# Binder design against a GCN5-related N-acetyltransferase

The target was a GCN5-related N-acetyltransferase from Candidatus Woesebacteria.

Target sequence: MIINLDIIPLEKKEDLRVMLKKYEQELTGLADPSEYKYLDSYWLKETRHPYFIKVDGEVAGFALVNQHCLVQDGGHNLAEFYVIPAFRKQGVGRTAAFQVFNLFCGNWELRELADNSRARVFWTNVLKDYTQNNFQETVLDTDNWHGPVQTFTTDYVKYDGLS

Starting minibinder sequence: MKYKKGVKMYLNVVDLSYDEAYRLKLELEKLKPEDAEISFDEMFKLAIKTLKKLYKETGNEKFKKNAERLEKMTEKQVRRVEQIQGLEGYYDF

Predicted starting complex, target first:
Amino acid sequence: MIINLDIIPLEKKEDLRVMLKKYEQELTGLADPSEYKYLDSYWLKETRHPYFIKVDGEVAGFALVNQHCLVQDGGHNLAEFYVIPAFRKQGVGRTAAFQVFNLFCGNWELRELADNSRARVFWTNVLKDYTQNNFQETVLDTDNWHGPVQTFTTDYVKYDGLS
Amino acid sequence: MKYKKGVKMYLNVVDLSYDEAYRLKLELEKLKPEDAEISFDEMFKLAIKTLKKLYKETGNEKFKKNAERLEKMTEKQVRRVEQIQGLEGYYDF
Repeated sequence: MIINLDIIPLEKKEDLRVMLKKYEQELTGLADPSEYKYLDSYWLKETRHPYFIKVDGEVAGFALVNQHCLVQDGGHNLAEFYVIPAFRKQGVGRTAAFQVFNLFCGNWELRELADNSRARVFWTNVLKDYTQNNFQETVLDTDNWHGPVQTFTTDYVKYDGLS
Repeated sequence: MKYKKGVKMYLNVVDLSYDEAYRLKLELEKLKPEDAEISFDEMFKLAIKTLKKLYKETGNEKFKKNAERLEKMTEKQVRRVEQIQGLEGYYDF
């Protein structure tokens, strides 16, 4: 089983829109959620990176990375992350998350809705493994965000040799 | 629980163009100042009423559709959509 990330080209934006709707339906419980307002920005802003998660060449989900941090003064934010139900409980989410974090060095953030204990447990376990338990969690209750935010920092050198 | 965000919360829940959202913002500010502390129920009813008013004044079906969408949502669902869509400040006015 080969799990990889592919940059989503503009020509596939509508495929991402469909999956974002399913993602929002799951998170909110709404049959007809509003459109994801930031979709177009992932092809307009250099700091935003849209990825398909692929399993053996088949699209299995997405990861959206930006730089909108809540706790740290700058860095990368794993803003949206989704694995299609058929690909769950196979290590796809964990493997894809490691690959995402390996793409960019520096400060990282991710967040979960306050009442989404499954996501919080998943991310805690992923981060324990990825960072060797070297991450922090801050629970926010602000006008902007209610829920946990995990933060960590990675070295810019992902290669075991010199640059 | 009282909201401190006032008017801006409901801007992120609707499917409106920038100009349509701005018009909604202006109408909501006439009825409640942006910095006013109000309950969820009060702000929710105000947003729906204002969207229906804008539909009657303009004939723009997007205002009607958004009013109907809000009527079907619980407070928990509104807060979840706001968490997903509001974080980055899409409407910057």

All structures and outcomes here were computed predictions, and none was checked by experiment.

## Helix 5 and the flanking loops

The first trial, p.Gln77Ala, made the binder far less likely to bind, by the model. Gln77, in the binder's helix 5, had rested against target Leu30, and with alanine the complex could not be placed reliably. A methyl group may have been too short to cover that leucine. The starting design remained the running best.

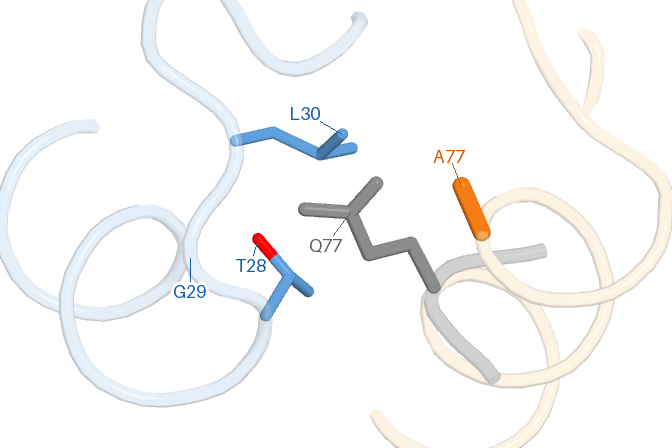
The p.Gln77Ala edit beside target Thr28, Gly29 and Leu30, with the old side chain gray, the new one orange and target residues blue. Each close-up shows one of several predicted models, with close polar atoms joined by dashes; a bond that most other predictions lack is treated as absent in the text.

With p.Gln83Lys + p.Glu88Asp, predicted binding was reduced. Binder Lys83 still lay against target Leu113 and Trp145 but lacked the glutamine's packing and hydrogen bond with His146. The shorter binder Asp88 kept the salt bridge to target Arg48 and the contact with Tyr38, yet no longer reached Asn66 or His68. Either loss could have mattered, and both edits were dropped.

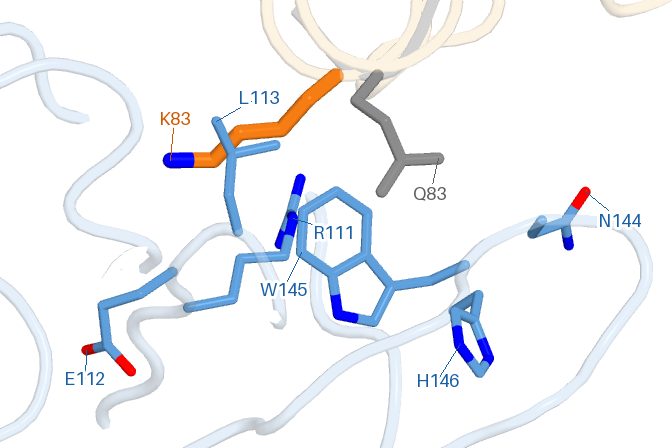
The p.Gln83Lys edit near target Leu113, Trp145 and His146.

The pair p.Lys76Asn + p.Glu88Val gave a much poorer predicted binder. Binder Lys76 had formed a salt bridge with target Asp115, which neutral asparagine could not replace. Binder Val88 gave up the glutamate's contacts with target Arg48, Asn66 and His68, leaving only a main-chain hydrogen bond to Tyr38. Lost charge pairing was a plausible cause, though the blame could not be divided. Neither edit was kept.

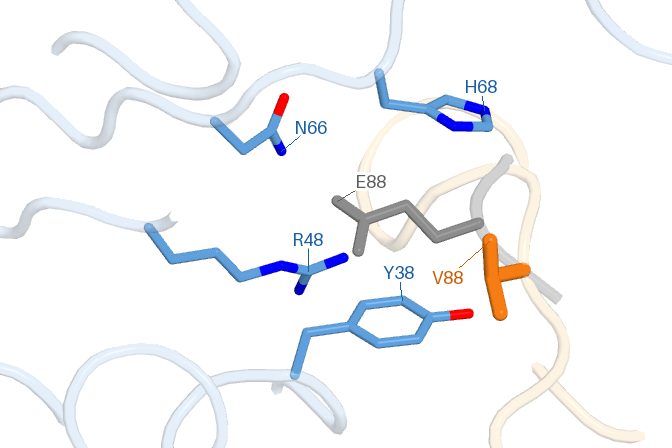
The p.Glu88Val edit among target Tyr38, Arg48, Asn66 and His68.

Next, p.Val13Leu + p.Asp15Ala was computed to be highly unfavorable and was discarded. Binder Val13 had only grazed target Ser34 and Lys37, whereas Asp15 had packed against Ser34 and Glu35 and hydrogen-bonded to the latter's backbone. The variant had no dependable binding pose, so crowding by leucine could not be distinguished from loss of the aspartate's contacts.

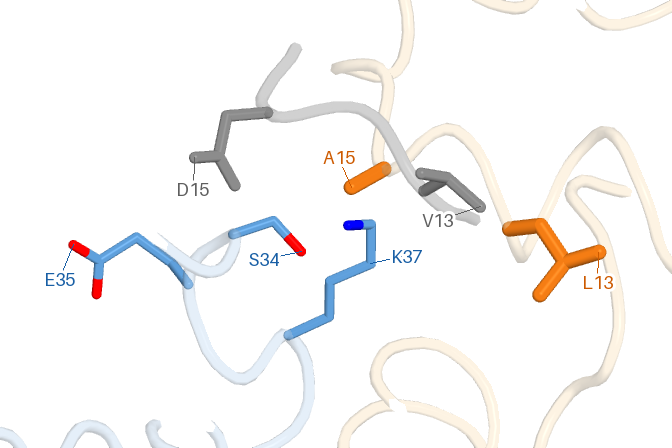
The p.Val13Leu and p.Asp15Ala edits, laid onto the earlier design's pose, near target Ser34, Glu35 and Lys37.

Predicted binding improved with p.Arg80Lys, which became the running best. Like the arginine, this helix 5 lysine lay against target Thr28 and Leu113 and paired with Asp115, although the hydrogen bond to the Leu27 backbone disappeared. The slimmer side chain may have fitted more easily while still supplying a positive charge, but no new contact accounted for the gain.

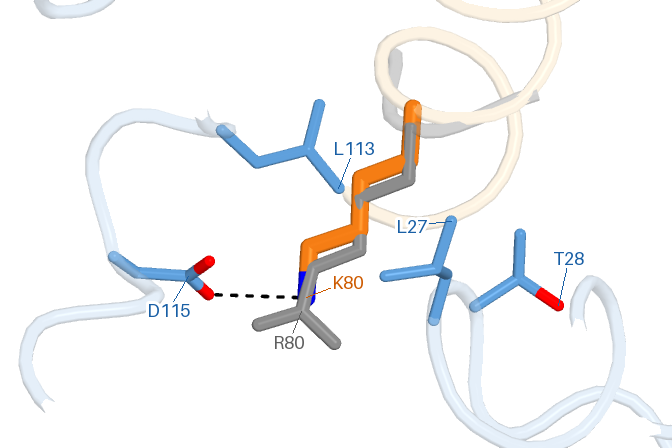
The p.Arg80Lys edit among target Leu27, Thr28, Leu113 and Asp115.

The model rated p.Val14Ile + p.Glu88Val far less likely to bind and found no trustworthy pose for it. Binder Val14 had hydrogen-bonded through its backbone to target Lys37, while Glu88 had engaged Tyr38, Arg48, Asn66 and His68. Valine at position 88 had now appeared in two large setbacks, which cast suspicion on it, but it was never tested alone. The running best stood.

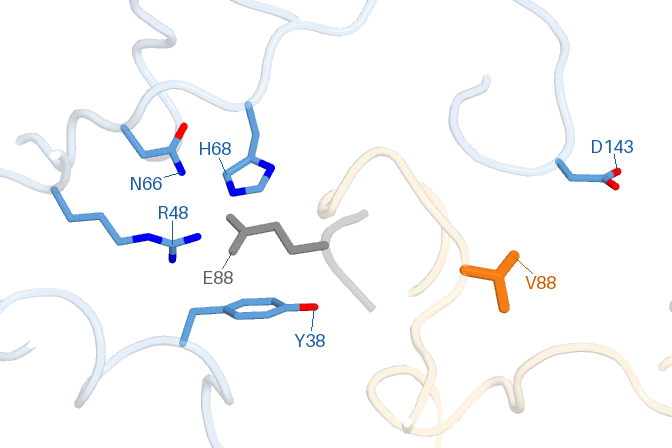
The p.Glu88Val edit, laid onto the earlier design's pose, near target Tyr38, Arg48, Asn66 and His68.

## Helix 1, the tail and the interface margins

The edit p.Gly6Ala produced a better predicted binder and was carried forward. Neither residue at this helix 1 position made lasting contact with the target. Elsewhere, binder Lys5 gained a salt bridge to target Asp143, binder Lys80 hydrogen-bonded to the target's Leu27 backbone, and binder Gln85 packed against target Lys37. Alanine favors helices more than glycine does, so a steadier helix 1 may have helped indirectly.

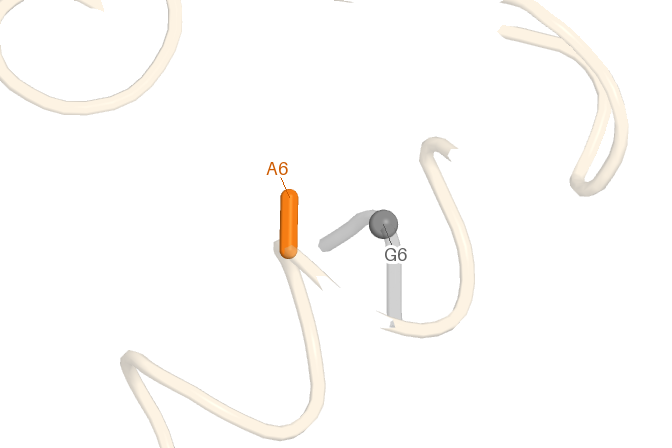
The p.Gly6Ala edit, with no target residue close enough to be drawn.

Introducing p.Leu87Pro was computed to be favorable, and it joined the running best. Leu87, in the binder's tail just beyond helix 5, had touched target His68, Leu70, Arg111 and Trp145, with a main-chain hydrogen bond to His68. Proline retained only the packing against Arg111 and Trp145, and binder Glu88 lost its main-chain bond to target Tyr38. Fewer contacts did not explain the gain, though a compact residue may have suited this turn better.

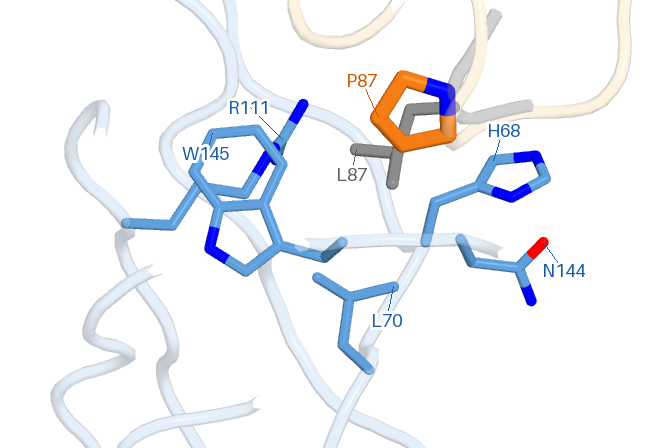
The p.Leu87Pro edit near target His68, Leu70, Arg111 and Trp145.

With p.Asn12Tyr, predicted binding was essentially unchanged. Asn12, in the binder's helix 1, had just brushed target Lys37, and tyrosine made only glancing contact with Ser34, Lys37 and Tyr38. Binder Asp15 picked up a hydrogen bond to the target's Glu35 backbone, without evident benefit. The ring apparently found no snug seat, and the edit was not adopted.

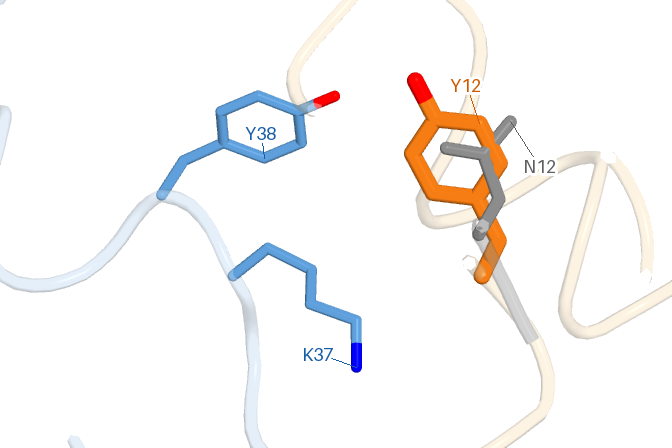
The p.Asn12Tyr edit beside target Lys37 and Tyr38.

The edit p.Phe44Lys left the design about as likely to bind, by the model. Position 44, in the binder's helix 3, had no persistent target contact as either residue, which probably explained why so large a chemical change was tolerated. The bond from binder Asp15 to target Glu35 appeared again, and the running best stayed as it was.

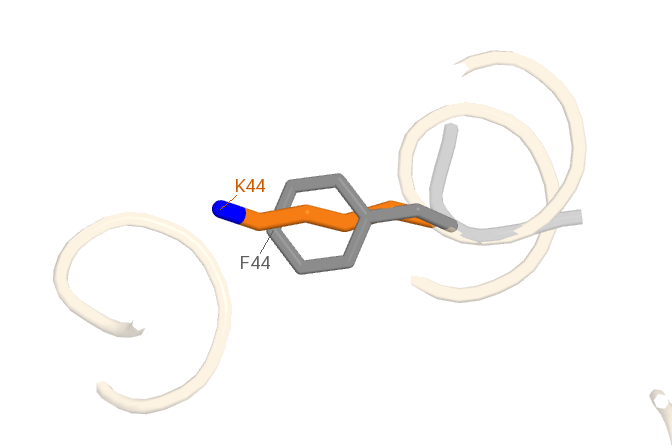
The p.Phe44Lys edit, with no target residue near enough to be shown.

The combination p.Lys8Arg + p.Pro87Ala was computed to be roughly neutral and was not retained. Binder Arg8 hydrogen-bonded to target Asn144, which the lysine had scarcely reached. Binder Ala87 kept the contact with target Trp145 and lost Arg111, while the main-chain bonds from binder residues 87 and 88 to target His68 and Tyr38 returned. Alanine can donate a backbone hydrogen bond where proline cannot, which may have offset the reduced packing.

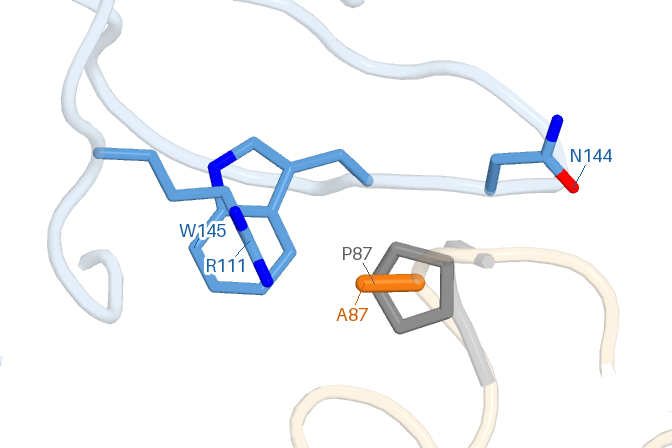
The p.Pro87Ala edit near target Arg111, Asn144 and Trp145.

## The surface around target Lys37 and Tyr38

Predicted binding fell sharply with p.Gly86Asp. Gly86, at the end of the binder's helix 5, had made only slight contact with target Tyr38. Aspartate packed against that ring and formed a salt bridge with target Arg48, but binder Gln85 lost its hydrogen bonds to target Glu24 and Tyr38, and binder Pro87 shifted from target Trp145 toward His68. The added side chain seemed to displace its neighbors at a cost the salt bridge could not repay, so glycine stayed.

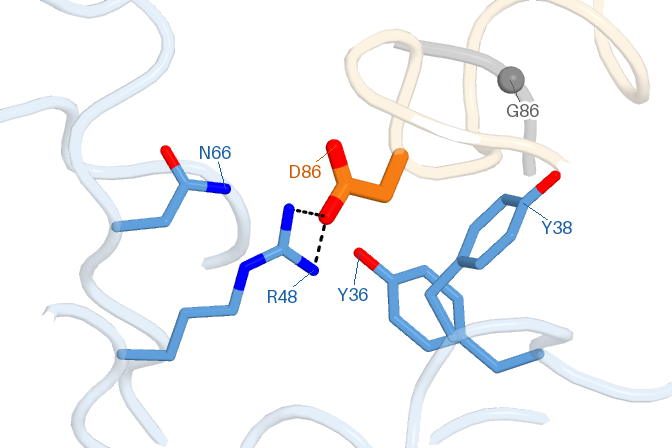
The p.Gly86Asp edit, with the old binder laid onto the new pose, near target Tyr36, Tyr38, Arg48 and Asn66.

The edit p.Tyr90Phe gave neither a better nor a poorer predicted binder. In the binder's tail, phenylalanine reproduced the tyrosine's packing against target Lys37 and Tyr38, along with its main-chain hydrogen bond to Tyr38. The hydroxyl therefore appeared dispensable, and the running best was unaltered.

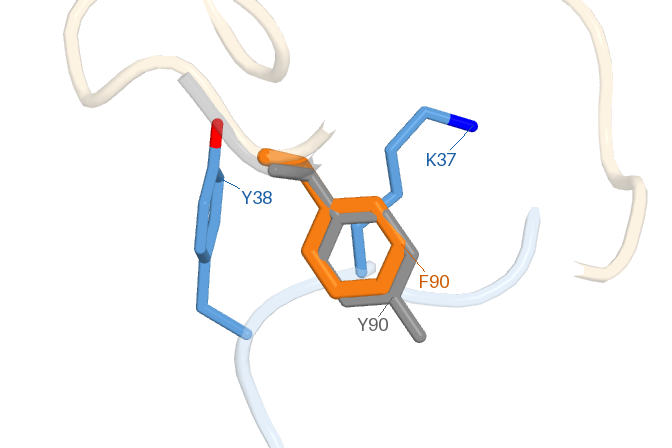
The p.Tyr90Phe edit against target Lys37 and Tyr38.

## Helix 1, helix 5 and the end of the tail

On its own, p.Lys8Arg made no appreciable difference to predicted binding and was set aside. The longer binder side chain again turned a marginal contact with target Asn144 into a hydrogen bond, which evidently added little. This also suggested that p.Pro87Ala had been close to neutral in the earlier pair, so position 87 did not seem to depend on proline's rigidity.

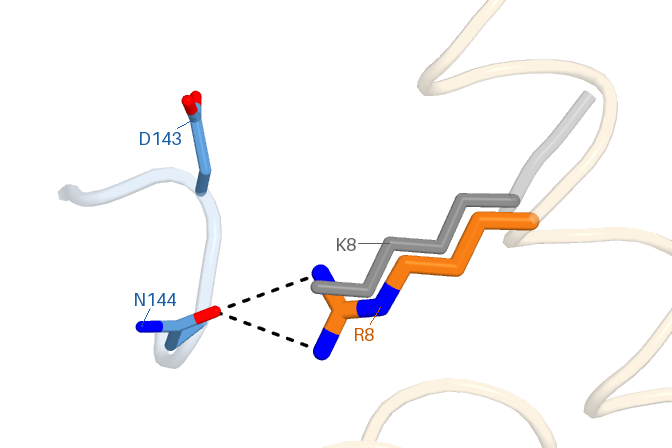
The p.Lys8Arg edit near target Asp143 and Asn144.

Together, p.Asn12Tyr + p.Arg79Tyr made the design more likely to bind, by the model, and both entered the running best. Binder Tyr12 now packed against target Lys37, which asparagine had only skimmed, and binder Gln77 gained a hydrogen bond to the target's Gly29 backbone. Position 79, in helix 5, made no sustained target contact before or after. Since p.Asn12Tyr alone had been neutral, the gain seemed to require Tyr79, acting indirectly either by itself or with Tyr12.

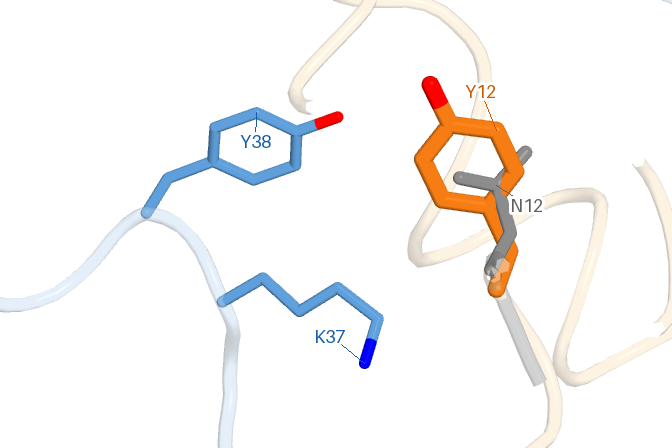
The p.Asn12Tyr edit next to target Lys37 and Tyr38.

A far poorer predicted binder resulted from p.Ile84Gln + p.Gly89Gln. Binder Gln84 kept the isoleucine's contact with target Leu27 and added a hydrogen bond to target Glu80. Binder Gln89 lost the main-chain bond that glycine had made to target Tyr38. Binder Gln85 also lost its bond to target Glu24, and binder Tyr12 traded packing on target Lys37 for a main-chain bond. A polar group beside Leu27 or a less adaptable tail could each have been responsible, and both edits were dropped.

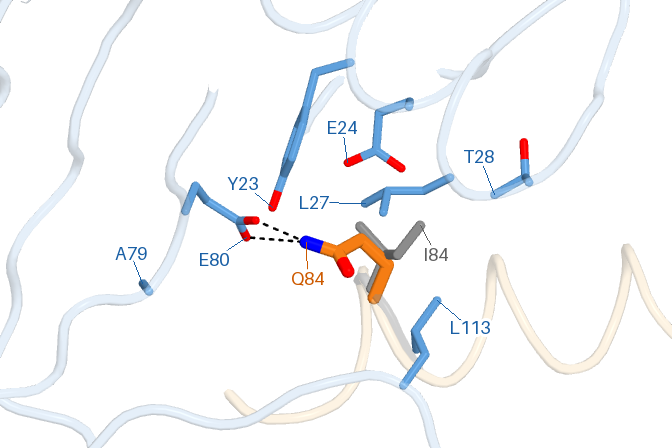
The p.Ile84Gln edit near target Glu24, Leu27, Thr28 and Glu80.

The pair p.Lys8Glu + p.Tyr91Lys was computed to be strongly unfavorable and was not kept. Binder Glu8 lost the lysine's faint contact with target Asn144, and binder Lys91 lost the tyrosine's packing against target Lys37. Binder Gln77 and Lys80 also lost hydrogen bonds to the target's backbone. Each edit may have brought like charges together, Glu8 near target Asp143 and Lys91 near target Lys37, but their effects were not separated.

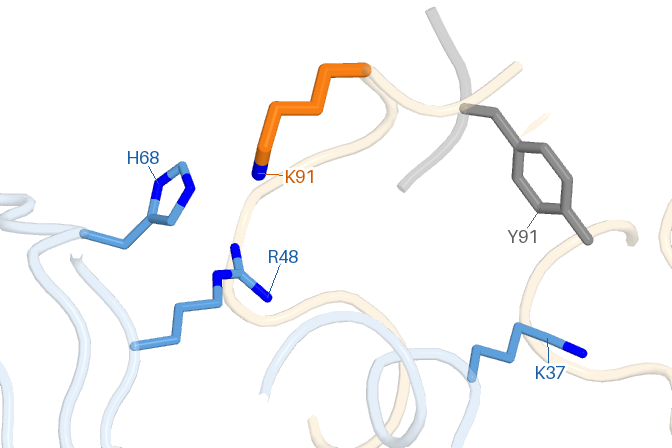
The p.Tyr91Lys edit near target Lys37, Arg48 and His68.

Predicted binding held about level with p.Tyr90Leu. Leucine preserved the packing against target Lys37 and Tyr38, although binder residues 89 and 90 both lost their main-chain bonds to Tyr38. Taken with the phenylalanine result, this suggested that hydrophobic bulk was sufficient here without an aromatic ring. The running best kept its tyrosine.

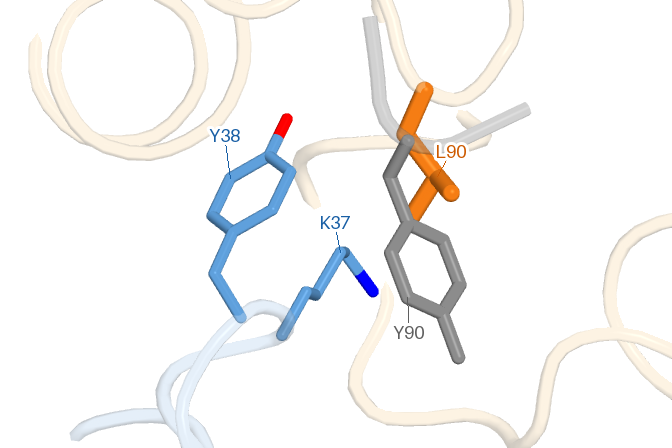
The p.Tyr90Leu edit beside target Lys37 and Tyr38.

## The whole interface

The best design overall carried p.Gly6Ala + p.Asn12Tyr + p.Arg79Tyr + p.Arg80Lys + p.Leu87Pro. It was a far better predicted binder than the starting design, and its interface was modelled with confidence.

Final sequence: MKYKKAVKMYLYVVDLSYDEAYRLKLELEKLKPEDAEISFDEMFKLAIKTLKKLYKETGNEKFKKNAERLEKMTEKQVYKVEQIQGPEGYYDF

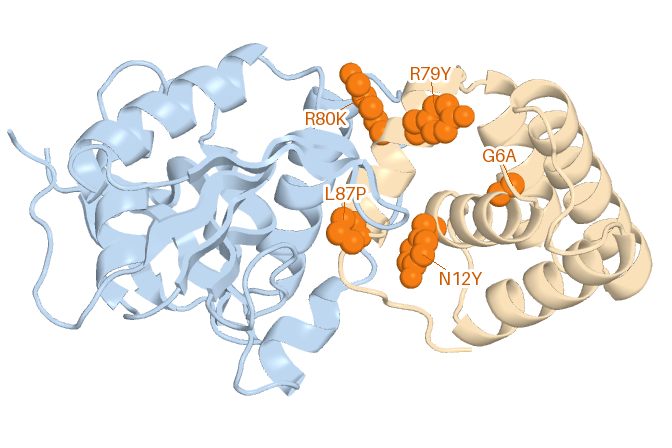
The final complex, with the target pale blue, the binder pale orange and the side chains that differ from the start as orange spheres.

The predictions favored an interface carried by the binder's helix 5 and tail. Along the helix, they favored Gln77 against target Leu30 and Lys80 reaching target Asp115. Binder Gln85 was never edited, but it lost its bond to target Glu24 in two large setbacks. In the tail, the model preferred glycine at 86 and a compact proline or alanine at 87 against target Trp145, and it accepted tyrosine, phenylalanine or leucine at 90. Away from the contacts, it favored Ala6, and Tyr79 in combination with Tyr12.

Paired edits gave less certain support for keeping binder Asp15 by target Glu35, Lys76 opposite target Asp115, Gln83 by target His146, hydrophobic Ile84 against target Leu27, glycine at 89 and Tyr91 against target Lys37. They also pointed to Glu88, whose length and charge let it reach target Arg48, Asn66 and His68.

The predictions argued against shortening binder Gln77 to alanine or putting aspartate at 86 and, more tentatively, against shortening or neutralizing Glu88 or placing like charges near target Lys37 and Asp143. They gave no reward for a new salt bridge or hydrogen bond that came at the expense of the contacts around binder Gln85.